Substitutions in a minibinder against an ACT domain-containing protein

The target is an ACT domain-containing protein: MKRIVVVANNEVGVISDITRVLADGGINVEGINTQSHGEQGTVVLTADDTDHALALLNEAGFKAVSDDTIVLRLKDEPGKLADVADSLKQAGVNIQSMHILGRDAGYTTIGLTTDDRQRAEAVIRDATII

The starting minibinder is: SEADMLFNLMVRLVNVLGARFGDEIKSASITANTEKGTIDIVVTAPEKGETKESGPKKDLKLKYSYKKYSPDEIVDLVISEMKKFLAS

The two are predicted to dock like this:
Amino acid sequence: MKRIVVVANNEVGVISDITRVLADGGINVEGINTQSHGEQGTVVLTADDTDHALALLNEAGFKAVSDDTIVLRLKDEPGKLADVADSLKQAGVNIQSMHILGRDAGYTTIGLTTDDRQRAEAVIRDATII
Amino acid sequence: SEADMLFNLMVRLVNVLGARFGDEIKSASITANTEKGTIDIVVTAPEKGETKESGPKKDLKLKYSYKKYSPDEIVDLVISEMKKFLAS
């Protein structure tokens, strides 16, 4: 069962808003939890129709990706993303996609999809994995 | 190598979209499709007069062959298309 990761403001009611969007679209949420980092948080959920849930959440304005995406919080400084990419390259991990998920308080939230998530997570430095 | 070129191209595109257009976009996706030999880009921005946090949005979808276009050409094309996209 695939998980969905939603990058959202750490505001009261964000879980309620997410569940309302999914319920209106006929999606059963089977599990949901949150993790906070500064003013941004991560909502991790499971649903009975991952592709439909992703579409509904993104259409409603939420930044949602599948669980095969590594979510990073990078400081907005020159070279930070290139350093992460270089670390992955040196470890023999291919980057399949990059997503700009948000910018907040001097940080950029980046989603990375790779061909070896576990190895990628082991070698990433200078960034907070969410 | 092709892998090195794709790493550098994806980083360049993220930096261009973030640094040059980041205040005007909600999100962007950059995907390397190695089976087709393309770089696929989706940019989401608020509609004219709306805020980034809420309101109606619009999408720009781009696909370029990195077998036919150099990295510099792809970056230039993306910048040109972004300017048109945000002006509409």
């Amino acid at each position: 069962m695939k998980r969905i990761v939603v990058v959202a403001n750490n505001e009261v009611g964000v879980i309620s808003d997410i569940t309302r969007v999914l319920a209106d679209g006929g999606i059963n949420v089977e599990g949901i939890n949150t993790q906070s980092h500064g003013e941004q948080g991560t909502v991790v959920l499971t649903a009975d129709d991952t592709d439909h849930a992703l579409a509904l959440l993104n259409e409603a304005g939420f930044k949602a990706v599948s669980d095969d995406t590594i979510v990073l919080r990078l400081k907005d400084e020159p070279g930070k993303l290139a350093d992460v990419a270089d670390s992955l390259k040196q470890a023999g991990v291919n980057i399949q996609s990059m997503h700009i998920l948000g910018r907040d308080a001097g940080y950029t939230t980046i989603g990375l999809t790779t061909d070896d998530r576990q190895r990628a997570e082991a070698v990433i430095r200078d960034a907070t994995i969410i | 190598s092709e892998a090195d070129m794709l790493f550098n191209l994806m980083v360049r595109l993220v930096n261009v979209l973030g640094a040059r257009f980041g205040d005007e976009i909600k999100s962007a996706s950059i995907t390397a499709n190695t089976e087709k030999g393309t770089i696929d880009i989706v940019v989401t921005a608020p509609e004219k007069g709306e805020t980034k946090e809420s309101g109606p949005k619009k999408d720009l979808k781009l696909k370029y062959s990195y077998k036919k276009y150099s990295p510099d050409e792809i970056v230039d094309l993306v910048i040109s298309e972004m300017k048109k996209f945000l002006a509409s």

Every structure and every verdict here comes from computation, and none from measurement.

1. Suppose the binder takes on V14M. Is binding predicted to drop? Yes, it is. In the starting design, V14 on helix 1 nestles against the target's L81, M98 and I100. With methionine there, the binder has no reliably predicted position on the target. Both residues are hydrophobic, so the longer side chain probably crowds a space that suits valine. The start remains the running best.

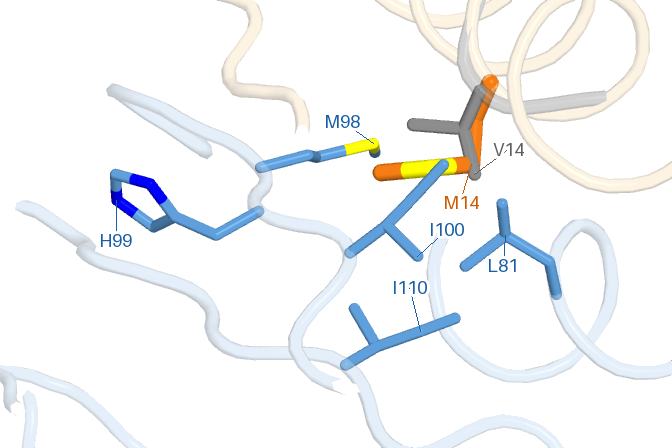
V14M near target L81, M98, I100 and I110, with the old side chain gray, the new one orange and target residues blue. Each close-up shows one of several predicted models, with close polar atoms joined by dashes; the discussion ignores those that don't recur across predictions.

2. How is G18L+S29L expected to bind relative to the running best? Likely better. On helix 1, G18 only grazes the target, whereas L18 lies against its I100 and T108 and makes a backbone hydrogen bond to R103. On strand 1, position 29 trades a hydrogen bond to target H99 for packing against it. Binder L17 also reaches target I100, and binder D23 forms a salt bridge with R103. Extra buried nonpolar surface plausibly helps, though neither leucine can be credited alone. Both carry forward.

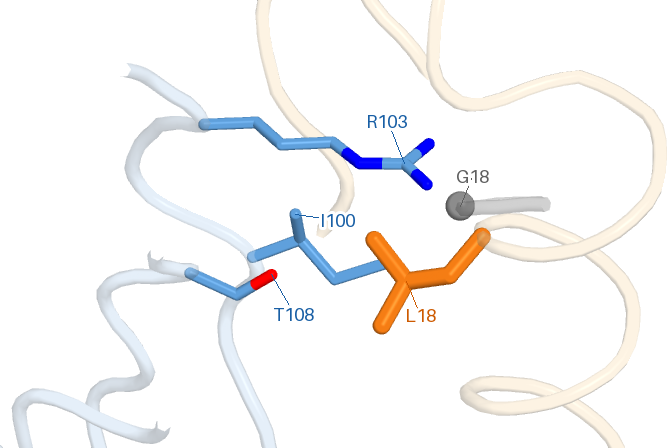
G18L beside target I100, R103 and T108.

3. Does K26V make a better, worse or equivalent binder? An equivalent one, by prediction. Lysine and valine at this strand 1 position both merely skim the target around I100, L101 and G102. Binder V11 picks up a contact with target M98, with no evident payoff, and the running best keeps K26.

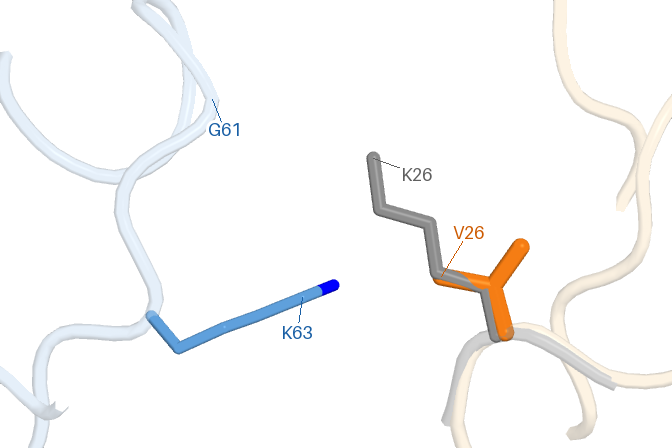
K26V near target G61 and K63.

4. A28S+L29K: keep or toss? Toss, as predicted binding is far worse. In the running best, A28 touches target I100 and shares a backbone hydrogen bond with it, while L29 rests on target H99. The variant yields no trustworthy complex. Making two nonpolar contact residues polar, one of them charged, may make strand 1 costly to bury, but this design cannot apportion the blame.

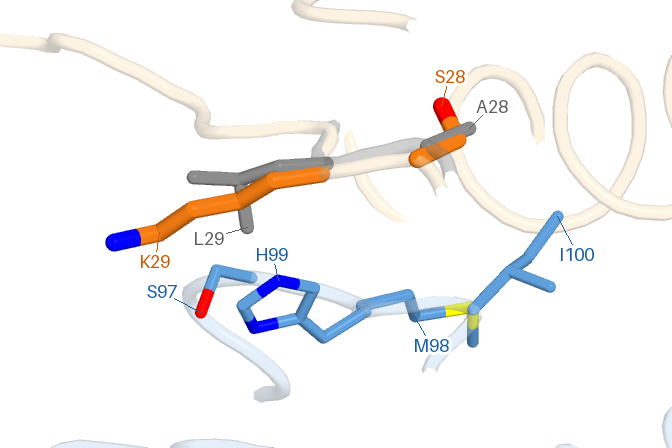
A28S+L29K along target S97, M98, H99 and I100.

5. Is there any binding benefit from L29F+I30V? None; the pair is a predicted liability. Beforehand, L29 leans on target H99 and I30 pairs its backbone with target M98. Afterward, the binder's placement is uncertain. The ring may fit poorly, or the shorter valine may support the strand less well, but there are no dependable contacts to say which. Neither substitution stays.

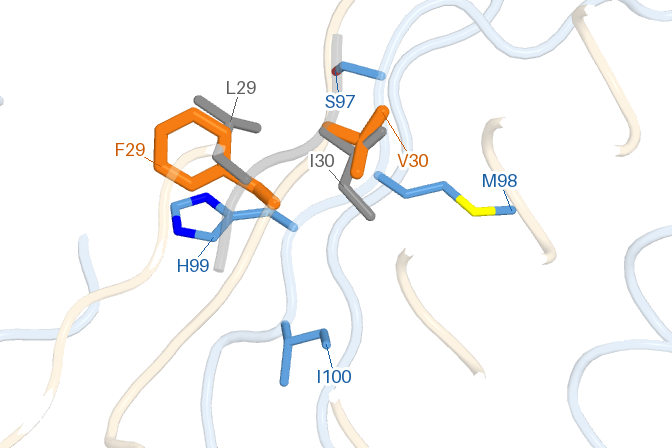
L29F+I30V laid onto the earlier design's pose, with target S97, M98, H99 and I100.

6. Is binding preserved, improved or reduced following D23S+A28M? Sharply reduced, the prediction says, and no convincing bound arrangement emerges. Serine lacks the charge behind D23's salt bridge from helix 1 to target R103. Methionine adds bulk where A28 sits backbone to backbone with target I100. Either could hurt, and the running best stands.

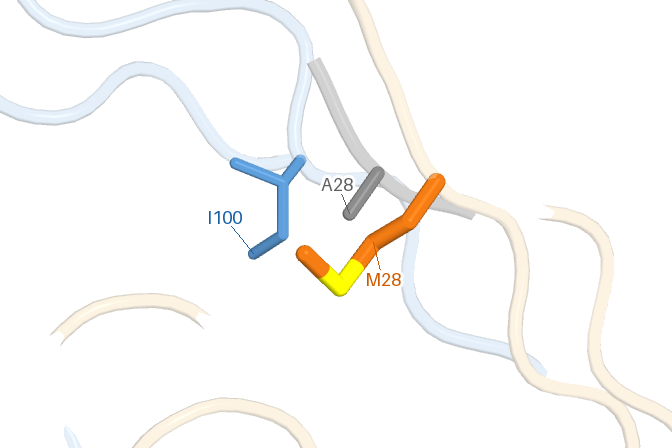
A28M next to target I100.

7. If K26V+D59P is introduced, is binding predicted to drop? No, it is predicted to rise. V26 still only brushes the target, and binder V11 again gains target M98. Since K26V alone is neutral in design 3, the gain points to D59P, by itself or together with the valine. Neither aspartate nor proline at that strand 3 position holds a steady target contact here, so the contacts leave the gain unexplained. Both substitutions join the running best.

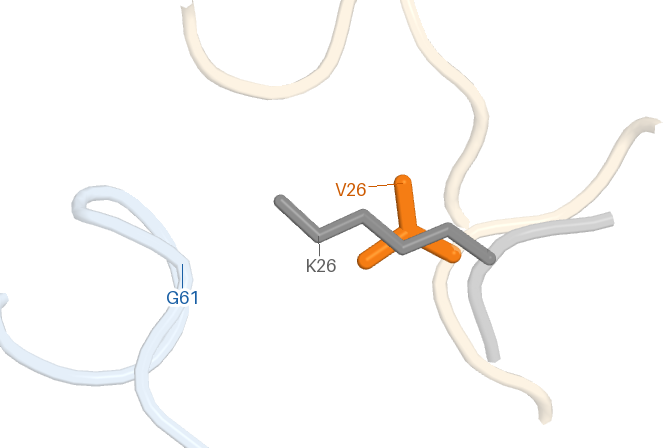
K26V near target G61.

8. What is the expected outcome of V42L against the running best? Binding is likely improved. V42, on strand 2, makes no lasting contact with the target, but leucine reaches N58 in a target helix. Binder K57 also settles against target G61. One extra carbon seems to extend the interface onto this patch, and L42 is kept.

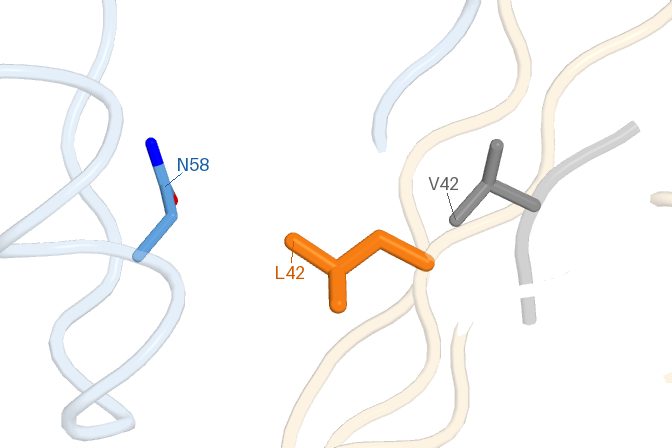
V42L beside target N58.

9. Is the L18Y design a better binder, a worse one or equivalent? A far worse one, as modelled. Leucine contacts target I100 and T108 and has a backbone hydrogen bond to R103. Tyrosine meets I100 and R103, hydrogen bonding to the latter, but gives up T108. Binder L17 loses target I100, although binder M10 gains target S97. The large ring may unseat this part of helix 1. L18 stays.

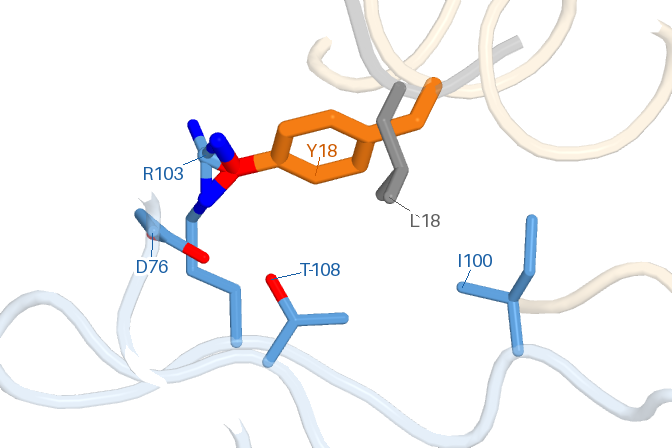
L18Y among target D76, I100, R103 and T108.

10. F7T: keep or toss, binding-wise? Keep, because computed binding improves. F7 on helix 1 presses against target A85, K89, N94 and I95, while threonine only skirts A85, I95 and M98. Meanwhile binder M10, a turn along the helix, gains target Q96 and S97. Removing the ring may let the helix sit more comfortably, so a residue with many contacts is not necessarily helping. T7 enters the running best.

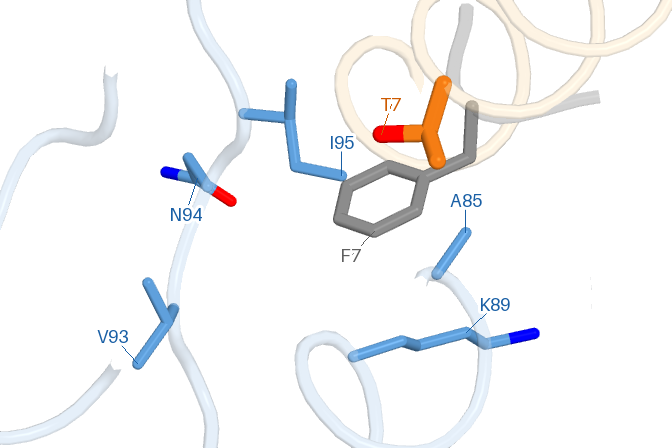
F7T near target A85, K89, N94 and I95.

11. Does T44V+P59A bring any binding benefit? Neither benefit nor harm is predicted. On strand 2, T44's contact with target G61 fades to a light touch on N58 and G61. On strand 3, alanine meets target E59 more fully than proline does. The two shifts may cancel, or both may matter little. The running best retains T44 and P59.

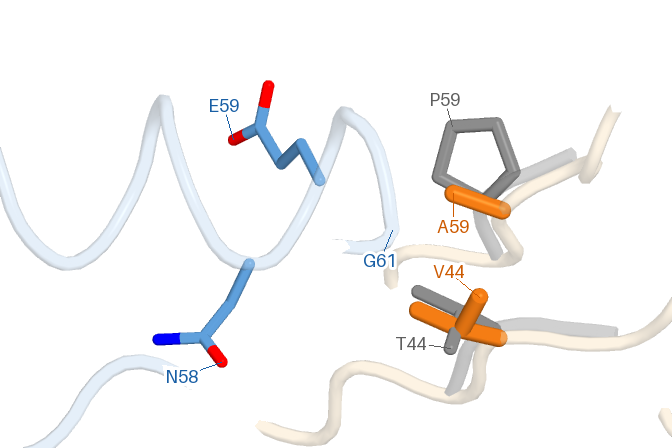
T44V+P59A with target N58, E59 and G61.

12. With T7 now in place, does L18Y preserve, improve or reduce binding? It reduces predicted binding, by a smaller margin than in design 9. Tyrosine keeps leucine's contacts with target I100, R103 and T108, and a hydrogen bond to T108 replaces the backbone one to R103. Binder P59 gains target E59, but binder L17 again parts from I100. That repeated loss suggests the ring disturbs its neighbour, and the substitution is dropped.

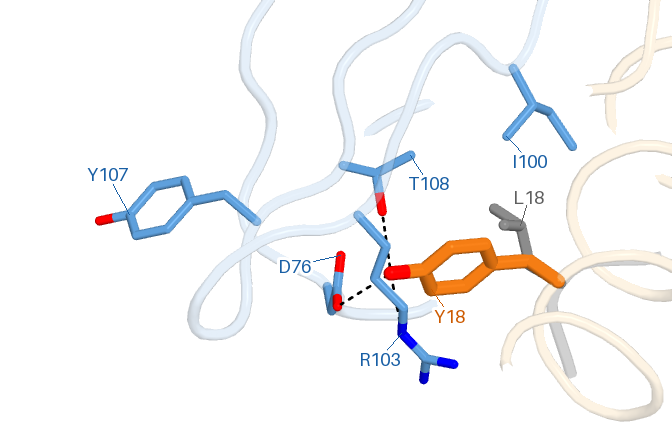
L18Y among target I100, R103, Y107 and T108.

13. Assume M10I+A28E is introduced. Is binding predicted to fall? Yes, steeply. Isoleucine keeps M10's contacts with target I95 and M98 but misses Q96 and S97. E28 still touches target I100 and holds the backbone hydrogen bond, yet brings a charge beside that hydrophobic residue. Helix 1 also loosens: V11 loses target M98, L17 loses target I100, and L18 loses its bond to target R103. Either substitution could be responsible, and neither is kept.

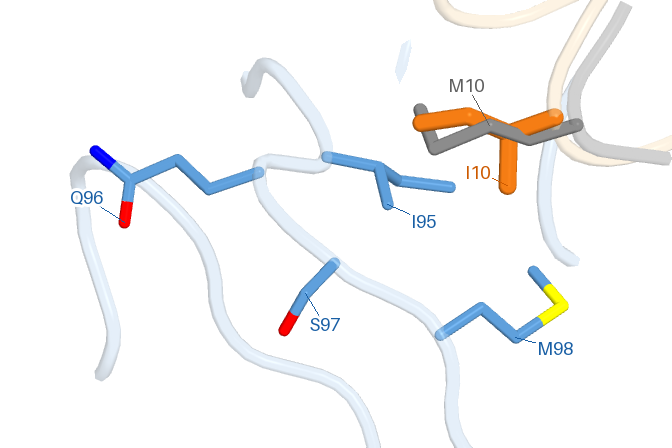
M10I along target I95, Q96, S97 and M98.

14. How is A28S+I30T expected to compare with the running best? Binding is likely comparable. The backbone hydrogen bonds to target I100 and M98 both survive, though serine gives up alanine's packing against I100. Strand pairing uses main-chain atoms, which may be why compact polar residues are tolerated. This also casts suspicion on L29K in design 4, without isolating it. The running best is unchanged.

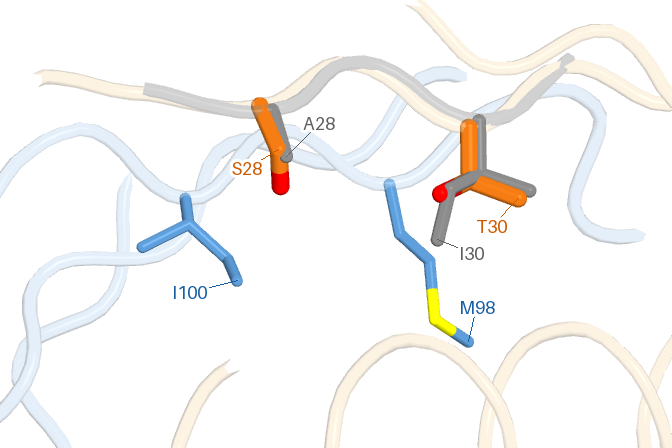
A28S+I30T beside target M98 and I100.

15. Is V11I better, worse or equivalent for binding? Equivalent, according to the prediction. Valine and isoleucine on helix 1 both contact target L81, A82 and M98. The site appears to have room for another carbon without rewarding it, so V11 stays.

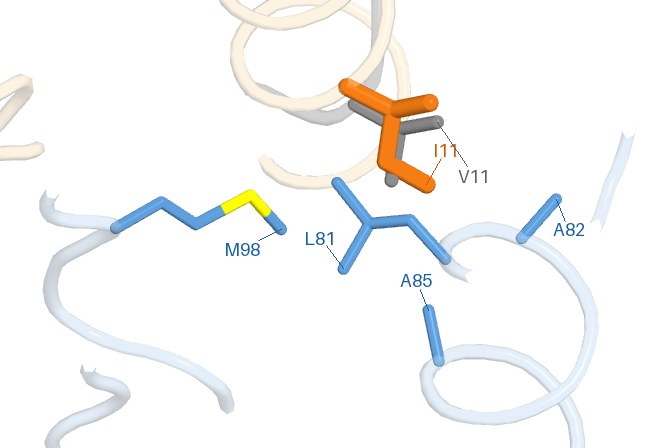
V11I near target L81, A82, A85 and M98.

16. V14L+K61R: keep or toss? Toss, since modelled binding worsens. L14 adds target I110 to valine's partners L81, M98 and I100. On strand 3, arginine retains lysine's packing and salt bridge with target E59. Elsewhere, binder L17 loses target I100, L18 loses its backbone bond to target R103, and T44 leaves target G61. Crowding at position 14 would agree with V14M, although K61R may contribute.

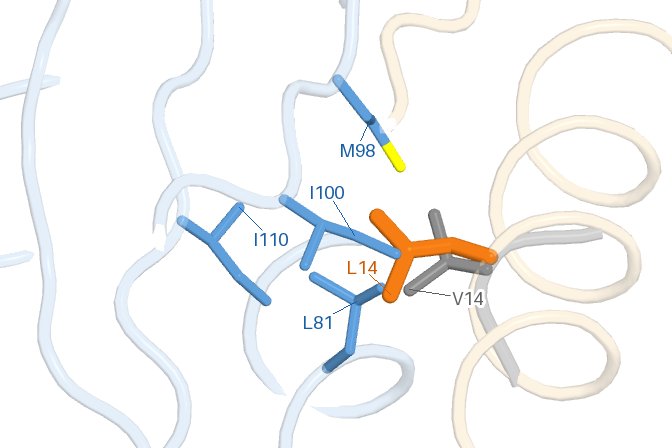
V14L among target L81, M98, I100 and I110.

The overall best is design 10, which carries F7T+G18L+K26V+S29L+V42L+D59P and is predicted to bind far better than the start.

Its sequence is: SEADMLTNLMVRLVNVLLARFGDEIVSALITANTEKGTIDILVTAPEKGETKESGPKKPLKLKYSYKKYSPDEIVDLVISEMKKFLAS

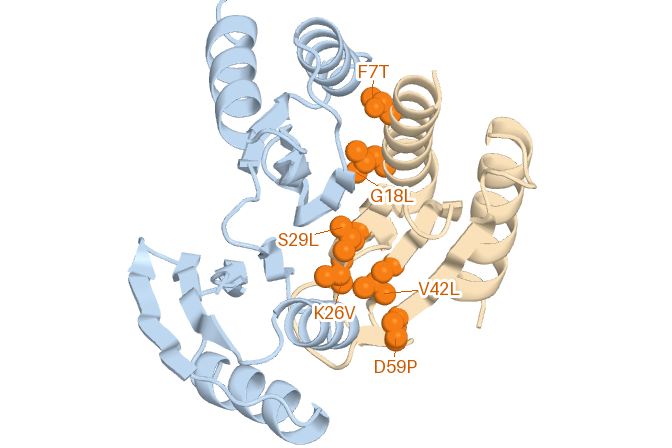
The final complex, with the target pale blue, the binder pale orange and side chains that differ from the start as orange spheres.

The predictions favor a binder that pairs a strand with the target and lays a helix over the hydrophobic surface alongside. On strand 1, A28, I30 and A32 make backbone hydrogen bonds to target I100, M98 and Q96. Position 28 does best small and uncharged, and leucine at 29 suits target H99. Designs with methionine or glutamate at 28, or lysine or phenylalanine at 29, fare worse, though each carries a second substitution.

On helix 1, the favored residues are threonine over phenylalanine at 7, methionine at 10, valine or isoleucine at 11, valine at 14, and leucine at 17 and 18. Together they cover target L81, I95, M98 and I100. Leucine at binder position 42 extends the interface to target N58, while binder D4, D23 and K61 form salt bridges with target K89, R103 and E59, none tested in isolation. The main thing to avoid is excess bulk at binder positions 14 and 18, where larger side chains come with weaker predicted binding even when they make new contacts of their own.